An arginine on one helix of ribonuclease VapC from Chloroflexota stood out at this site, lying near a patch of leucines and a second arginine on another helix. The binder was a nanobody, numbered here sequentially along its chain. Every structure and every effect on binding came from computational prediction, and none was measured.

Target: MAGLTETLARHRLVGLDTAVFIYLLEDVPPYAALARSVLESIASGAVGGVTSALSLMELAVKPLRAGRADLADEYEARISGISNLLVAELDRTALRRAAEIRASYRLQPADALRVGACLRHGATAFLTNDRDFRRLDEIDVILLSDYLEHDGLIDDGQR

Starting nanobody: QVQLQESGGGLVQAGDSLRLSCAASGRTSRIAAIGWFRQAPGKEREFVAGINLIDGSTHYADFVKGRFTISRDNVKNTVYLQMNSLKPEDTAVYYCAADVLLGSSFKEEYFKYWGQGTQVTVSS

Co-folded model of the target and the binder:
């Protein structure tokens, strides 16, 4: 089985769910290393990336609740500064795309907005751990959980 | 894009202290973390201490056991490693390194920018 970043590199543009940033920022096992590898591949230009501006909103909530507007500002600046990562605005074209997705697949509004913003910019893959996105036909949904290494098993074709 | 310069190394006796400095220049606003690594002759390079510049958290290898303290001076764009109670085993070239992504982990492969290193020699 090809590795995650090798798989993503086959796509013109990869949409990122907010969870990818959370896994890295909060060092969440077992996904932190996968999230790091993906974001390094985007920053180096090996993979093109897009995420919805909703990611910035979602990442700001915890710092703002703690009275840390400075930390919320740092998260926004750092993510917006990642080379080759587009932070997609929710313009009317993105909103229409999200409405079409929600109508066809009954995703929750925030999920439809996340993937709709990415589709608006031509993403051909969407990286997430939320299995609900697998209902979509318009985009290749890639789960981080499918690329975890397993203890005691070395050969990827046998597991 | 980012340049790092270590200073403060030297020859000291066991039990002495040294303070290493890592001065950053270039696109310093992109630096998310600074880590100190060391390499003794014939050994693999190993993590010593690190600071996440986004949230201010500090991280230490187990062998440090409270002897070293990492700190920063944002005005000077400098990170310090205060090394107390030095042992001959601490003899190594010490490198500072920068991560310009998100700074949550101190694995060596995540650090893309490296200084030239400064020698610390601890005699018994």
């Amino acid at each position: 089985m090809a590795g995650l970043t090798e798989t993503l590199a086959r796509h013109r543009l990869v949409g990122l769910d907010t969870a990818v940033f959370i896994y890295l920022l909060e060092d969440v096992p077992p996904y932190a290393a996968l999230a790091r590898s993906v974001l390094e591949s985007i920053a180096s230009g090996a993979v093109g990336g897009v995420t919805s501006a909703l990611s910035l909103m979602e990442l700001a909530v915890k710092p703002l609740r703690a009275g840390r507007a400075d930390l919320a500002d740092e998260y926004e600046a750092r993510i917006s500064g990642i080379s080759n990562l587009l932070v997609a605005e929710l313009d009317r074209t993105a909103l229409r795309r999200a409405a079409e997705i929600r109508a066809s697949y009954r995703l929750q509004p925030a999920d439809a907005l996340r993937v709709g913003a990415c589709l608006r910019h031509g993403a051909t893959a969407f990286l997430t751990n939320d299995r609900d996105f697998r209902r979509l036909d318009e985009i290749d949904v890639i789960l981080l959980s499918d690329y975890l290494e397993h203890d005691g098993l070395i050969d990827d074709g046998q597991r | 894009q980012v340049q790092l310069q270590e200073s403060g190394g030297g020859l000291v006796q066991a039990g002495d202290s040294l303070r290493l400095s890592c001065a950053a220049s270039g696109r310093t606003s992109r630096i998310a973390a600074i880590g100190w690594f060391r390499q003794a002759p014939g050994k693999e390079r190993e993590f010593v201490a690190g600071i996440n510049l986004i949230d201010g958290s500090t991280h230490y290898a187990d062998f440090v056991k409270g002897r070293f303290t990492i700190s920063r001076d944002n005005v000077k764009n400098t990170v310090y490693l205060q090394m107390n109670s030095l042992k001959p085993e601490d003899t190594a070239v010490y490198y500072c390194a920068a991560d310009v992504l998100l700074g949550s982990s101190f694995k060596e492969e995540y650090f893309k920018y490296w200084g030239q290193g400064t020698q610390v020699t601890v005699s018994s």

At the start, the binder's CDR1 backbone hydrogen-bonded to that first arginine, target R78, and CDR2 rested on the same helix. CDR3 covered target L24 and L25 and reached the second arginine, R36. Each variant carried mutations in the binder and was compared with the parent, the best design up to that point.

The first variant was R30S/A32W/I54A/S105A. R30 had made a backbone hydrogen bond to target R78, A32 had grazed R78, I54 had lain against E74, Y75 and R78, and S105 had brushed D27. The result was a predicted gain, and it became the parent. W32 now rested on target L25, Y75 and R78, while S30, A54 and A105 made only light contact and binder S104 lost its hydrogen bond to target L24. The broad indole ring may have taken over from I54, though the four mutations were not separated.

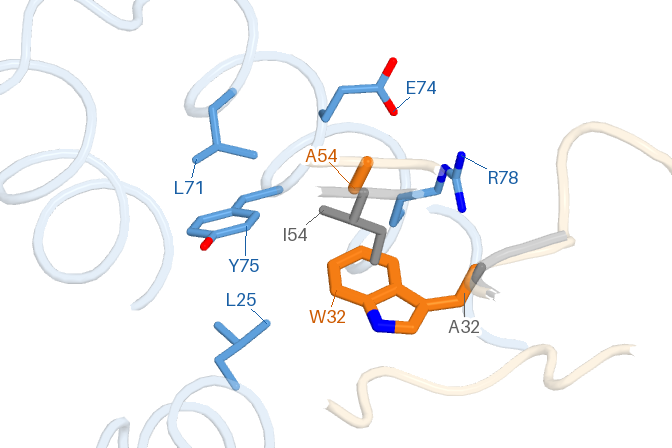
I54A and A32W near target L25, Y75 and R78, with old side chains gray, new ones orange and target residues blue. The close-ups each come from a single predicted structure, whose polar contacts are dashed; the text counts only contacts that most of the models share.

S30L/A54G/L102D/G103L changed three lightly touching positions, along with L102, which sat against target L24, L25, I79 and I82. It was predicted to impair binding severely, and no reliable complex emerged. A carboxylate in that hydrophobic patch was a plausible cause, but the other mutations may have contributed.

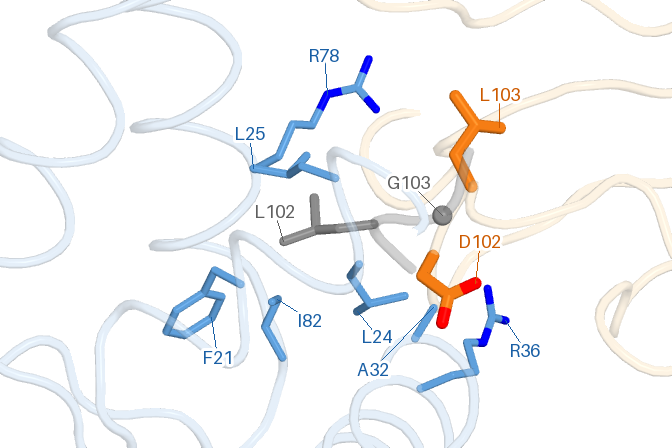
L102D and G103L with target L24, L25, R36 and I82.

D99N altered the aspartate that formed a salt bridge with target R36. This mutation alone brought a large predicted loss, leaving the binder's position uncertain. Asparagine has nearly the same shape but no charge, so the charge was probably what mattered.

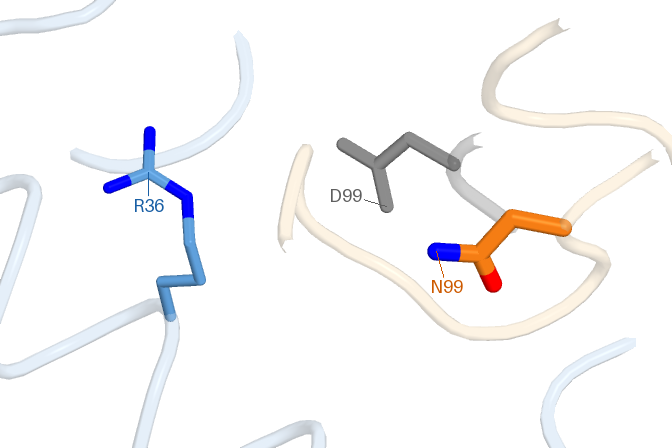
D99N beside target R36.

W32F replaced the tryptophan lying on target L25, Y75 and R78. It was expected to reduce affinity sharply, and the model found no convincing placement. Aromatic character alone seemed insufficient, perhaps because phenylalanine lacks the indole's breadth and its NH group.

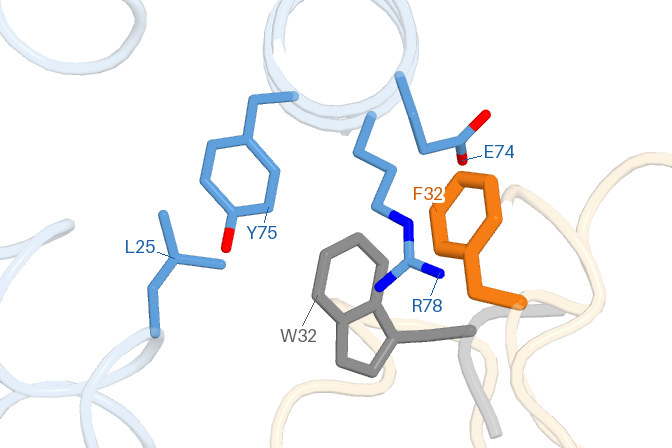
W32F among target L25, E74, Y75 and R78.

D55T changed a CDR2 residue resting on target L71. It was predicted to improve binding and was carried forward. T55 kept that contact, and new hydrogen bonds ran from the backbones of binder S29 and S30 to target R78 and from that of A54 to R68. An uncharged side chain likely suited the neighboring leucine better and may have let both loops settle.

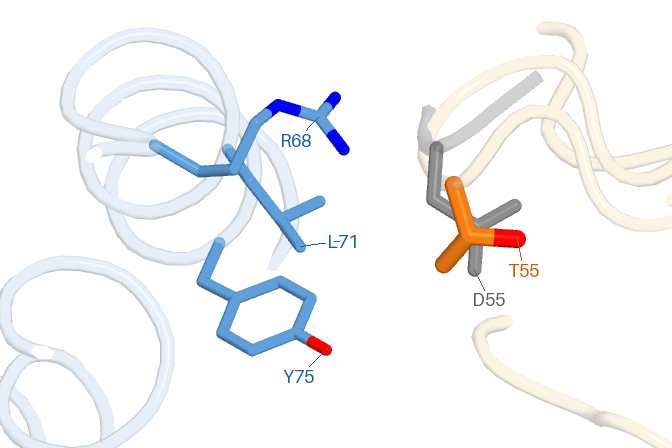
D55T near target R68, L71 and Y75.

In T55L/D99Q/L101F/A105N, the old residues had touched target L71 (T55), paired with R36 (D99), nestled among R36, L39, E40 and I82 (L101), and grazed D27 (A105). A large predicted loss followed, with no dependable structure. Removing the charge at 99 could have been enough, as with D99N, so little could be learned about the other mutations.

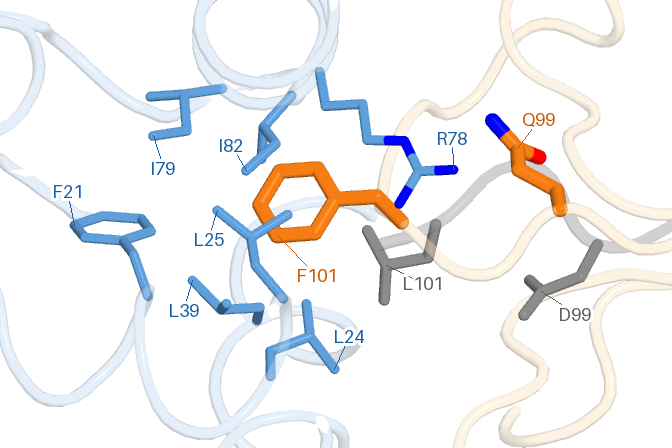
L101F and D99Q with target L24, L25, L39 and I82.

S29Q/L101D replaced S29, whose backbone bonded to target R78, and L101, which contacted R36, L39, E40 and I82. The pair was predicted to impair binding greatly, and its docking was unresolved. Aspartate at 101 would have brought a negative charge close to target E40 and two hydrophobic side chains, making it the likelier culprit.

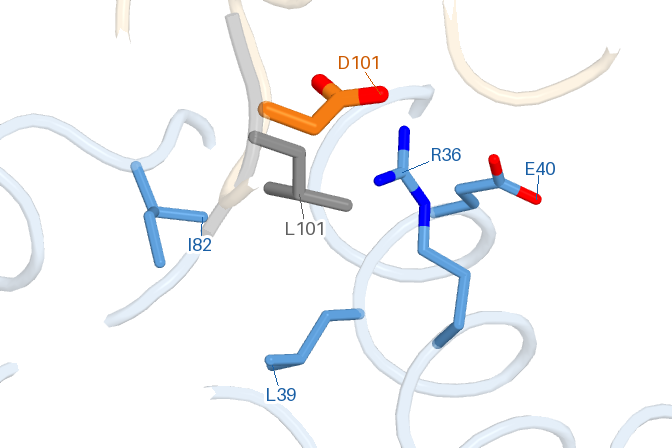
L101D among target R36, L39, E40 and I82.

S29D/W32E/G103Y/Y110H touched both CDR1 and CDR3. S29 had bonded to target R78, W32 had covered L25, Y75 and R78, G103 had skimmed L24 and R36, and Y110 had lain on R36 with a backbone hydrogen bond. Affinity was expected to fall steeply, and no trustworthy complex was obtained. Given W32F, losing the tryptophan was a plausible explanation, although no mutation was isolated.

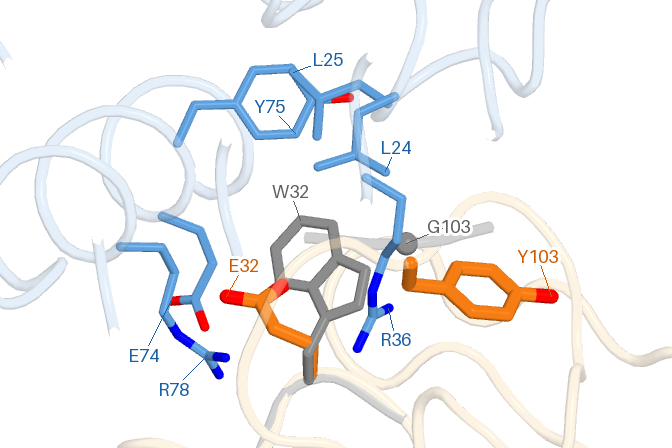
W32E and G103Y with target L24, L25, R36, Y75 and R78.

L101Y changed only the leucine set among target R36, L39, E40 and I82. The outcome was a large predicted loss, without a settled binding mode. Tyrosine's hydroxyl may have been hard to accommodate in this partly hydrophobic spot.

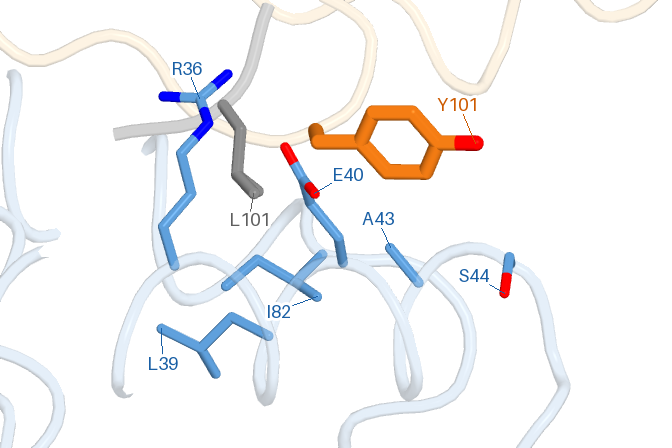
L101Y near target R36, L39, E40, A43 and I82.

L101F/S104N paired a mutation of that same leucine with one at S104, which then hydrogen-bonded to the backbone of target L25 and leaned on D27. This variant was expected to enhance affinity and became the parent. F101 contacted target R36, L39, E40 and A43, and its backbone bonded to R78. Binder L102 gained a backbone bond to R36, while N104 touched only lightly and a few contacts lapsed, including binder I31's bond to R78. A ring without a hydroxyl may have filled the site well, but S104N could share the credit.

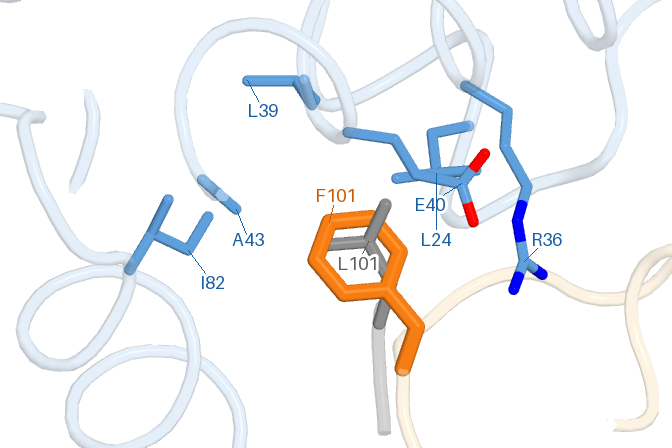
L101F with target L24, R36, L39, E40, A43 and I82.

W32Y/F101L replaced the rings lying on target L25, Y75 and R78 and on R36, L39, E40 and A43, respectively. It was predicted to impair binding heavily and gave no credible complex. Leucine at 101 had served in earlier parents, so suspicion fell mainly on W32Y, in keeping with W32F.

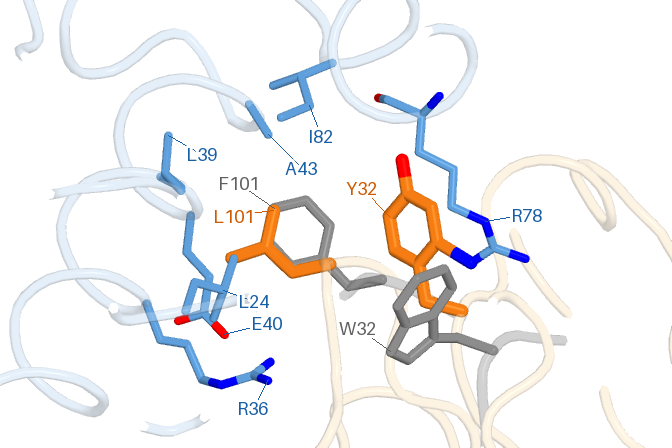
F101L and W32Y near target R36, L39, E40 and R78.

A54I restored the starting residue at a position whose backbone now bonded to target R68. The change meant a large predicted loss, and the binder could not be placed with confidence. I54 had originally occupied the surface around target Y75 and R78, so it may now have competed with binder W32 for room.

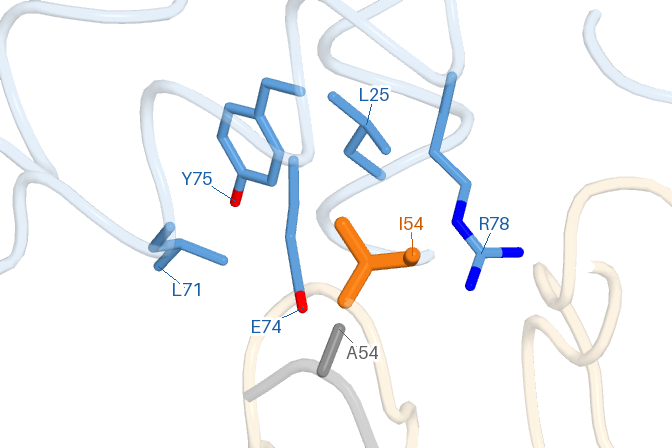
A54I beside target L71, E74, Y75 and R78.

S29D/A33T/A105S changed S29, with its backbone bond to target R78, A33, which had no lasting contact, and A105, which brushed D27. It gave a predicted gain and was kept. The new residues behaved much like the old, while binder W32 traded contact with target L25 for E74. These contacts did not clearly explain the gain, but they showed that S29D could be tolerated.

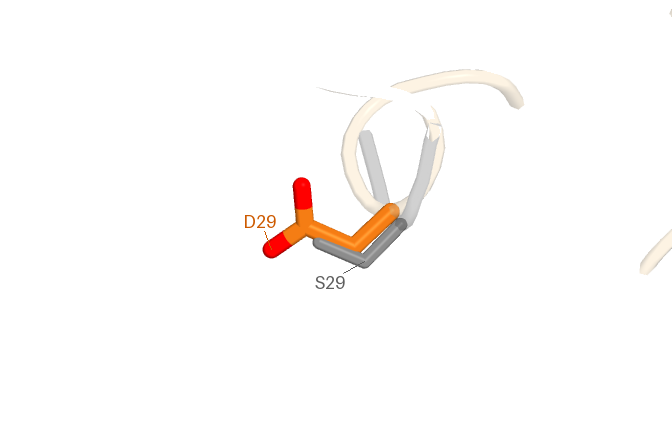
S29D, with no target residue close enough to be drawn.

L102A/K112R shortened the leucine lying against target L24, L25 and R78 and replaced a lysine with no steady contact. It was expected to reduce affinity markedly, and no reliable arrangement appeared. Alanine probably left the leucine patch uncovered, though an effect of K112R was not excluded.

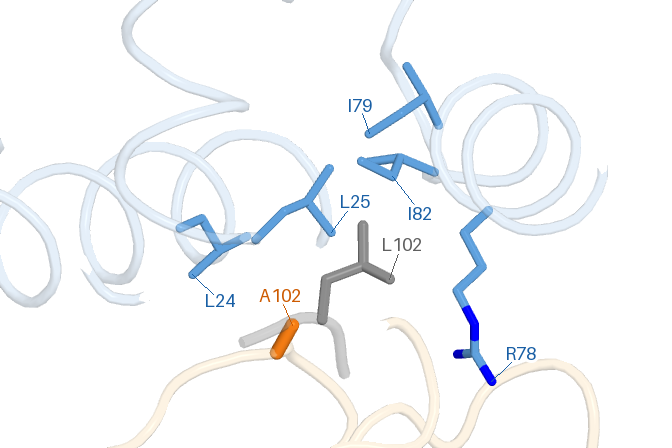
L102A with target L24, L25, R78, I79 and I82.

A54V/T55A altered A54, backbone-bonded to target R68, and T55, which rested on L71. The predicted loss was large, again with no well-defined complex. Valine may have crowded the site as isoleucine seemed to, or alanine may have given up the L71 contact.

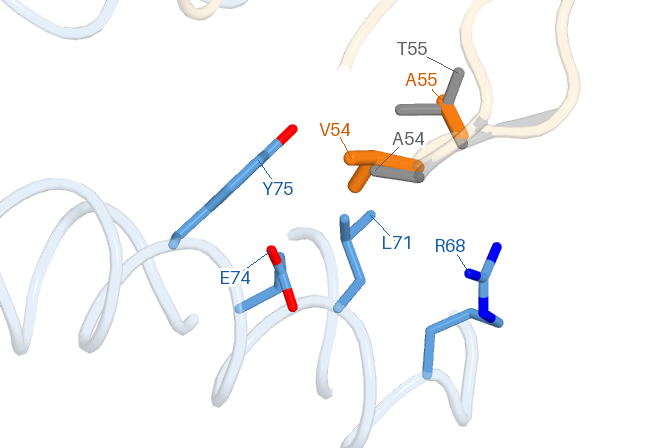
A54V and T55A near target R68, L71, E74 and Y75.

The best design overall was the S29D/A33T/A105S variant, which carried S29D/R30S/A32W/A33T/I54A/D55T/L101F/S104N relative to the start, with position 105 back to serine. It had a confidently modelled interface and a large predicted gain over the starting nanobody.

Final nanobody: QVQLQESGGGLVQAGDSLRLSCAASGRTDSIWTIGWFRQAPGKEREFVAGINLATGSTHYADFVKGRFTISRDNVKNTVYLQMNSLKPEDTAVYYCAADVFLGNSFKEEYFKYWGQGTQVTVSS

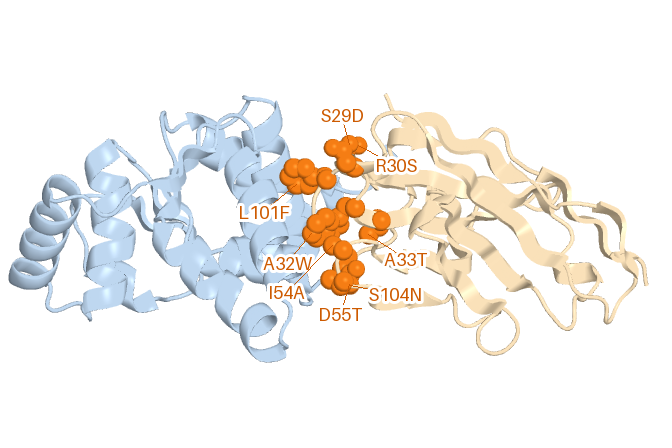
The final complex, with the target pale blue, the binder pale orange and side chains that differ from the start as orange spheres.

The predictions favored a binder that engaged both target arginines and covered the leucines near them. Target R78 took backbone hydrogen bonds from binder positions 29 to 31, and tryptophan at 32 lay across it, E74 and Y75. Target R36 called for a negative charge at 99, with binder Y110 alongside. Hydrophobic side chains were favored in CDR3, with phenylalanine at 101 (alongside N104) against target R36, L39 and E40, and leucine at 102 on L24 and L25. In CDR2, the preference was for a small alanine at 54, its backbone bonded to target R68, and threonine at 55 against L71.

Single mutations argued against phenylalanine at 32, neutralizing 99, tyrosine at 101, and isoleucine at 54 once W32 was present. Combined mutations suggested, less firmly, avoiding other replacements of W32, acidic residues at 101 or 102, and a shortened side chain at 102.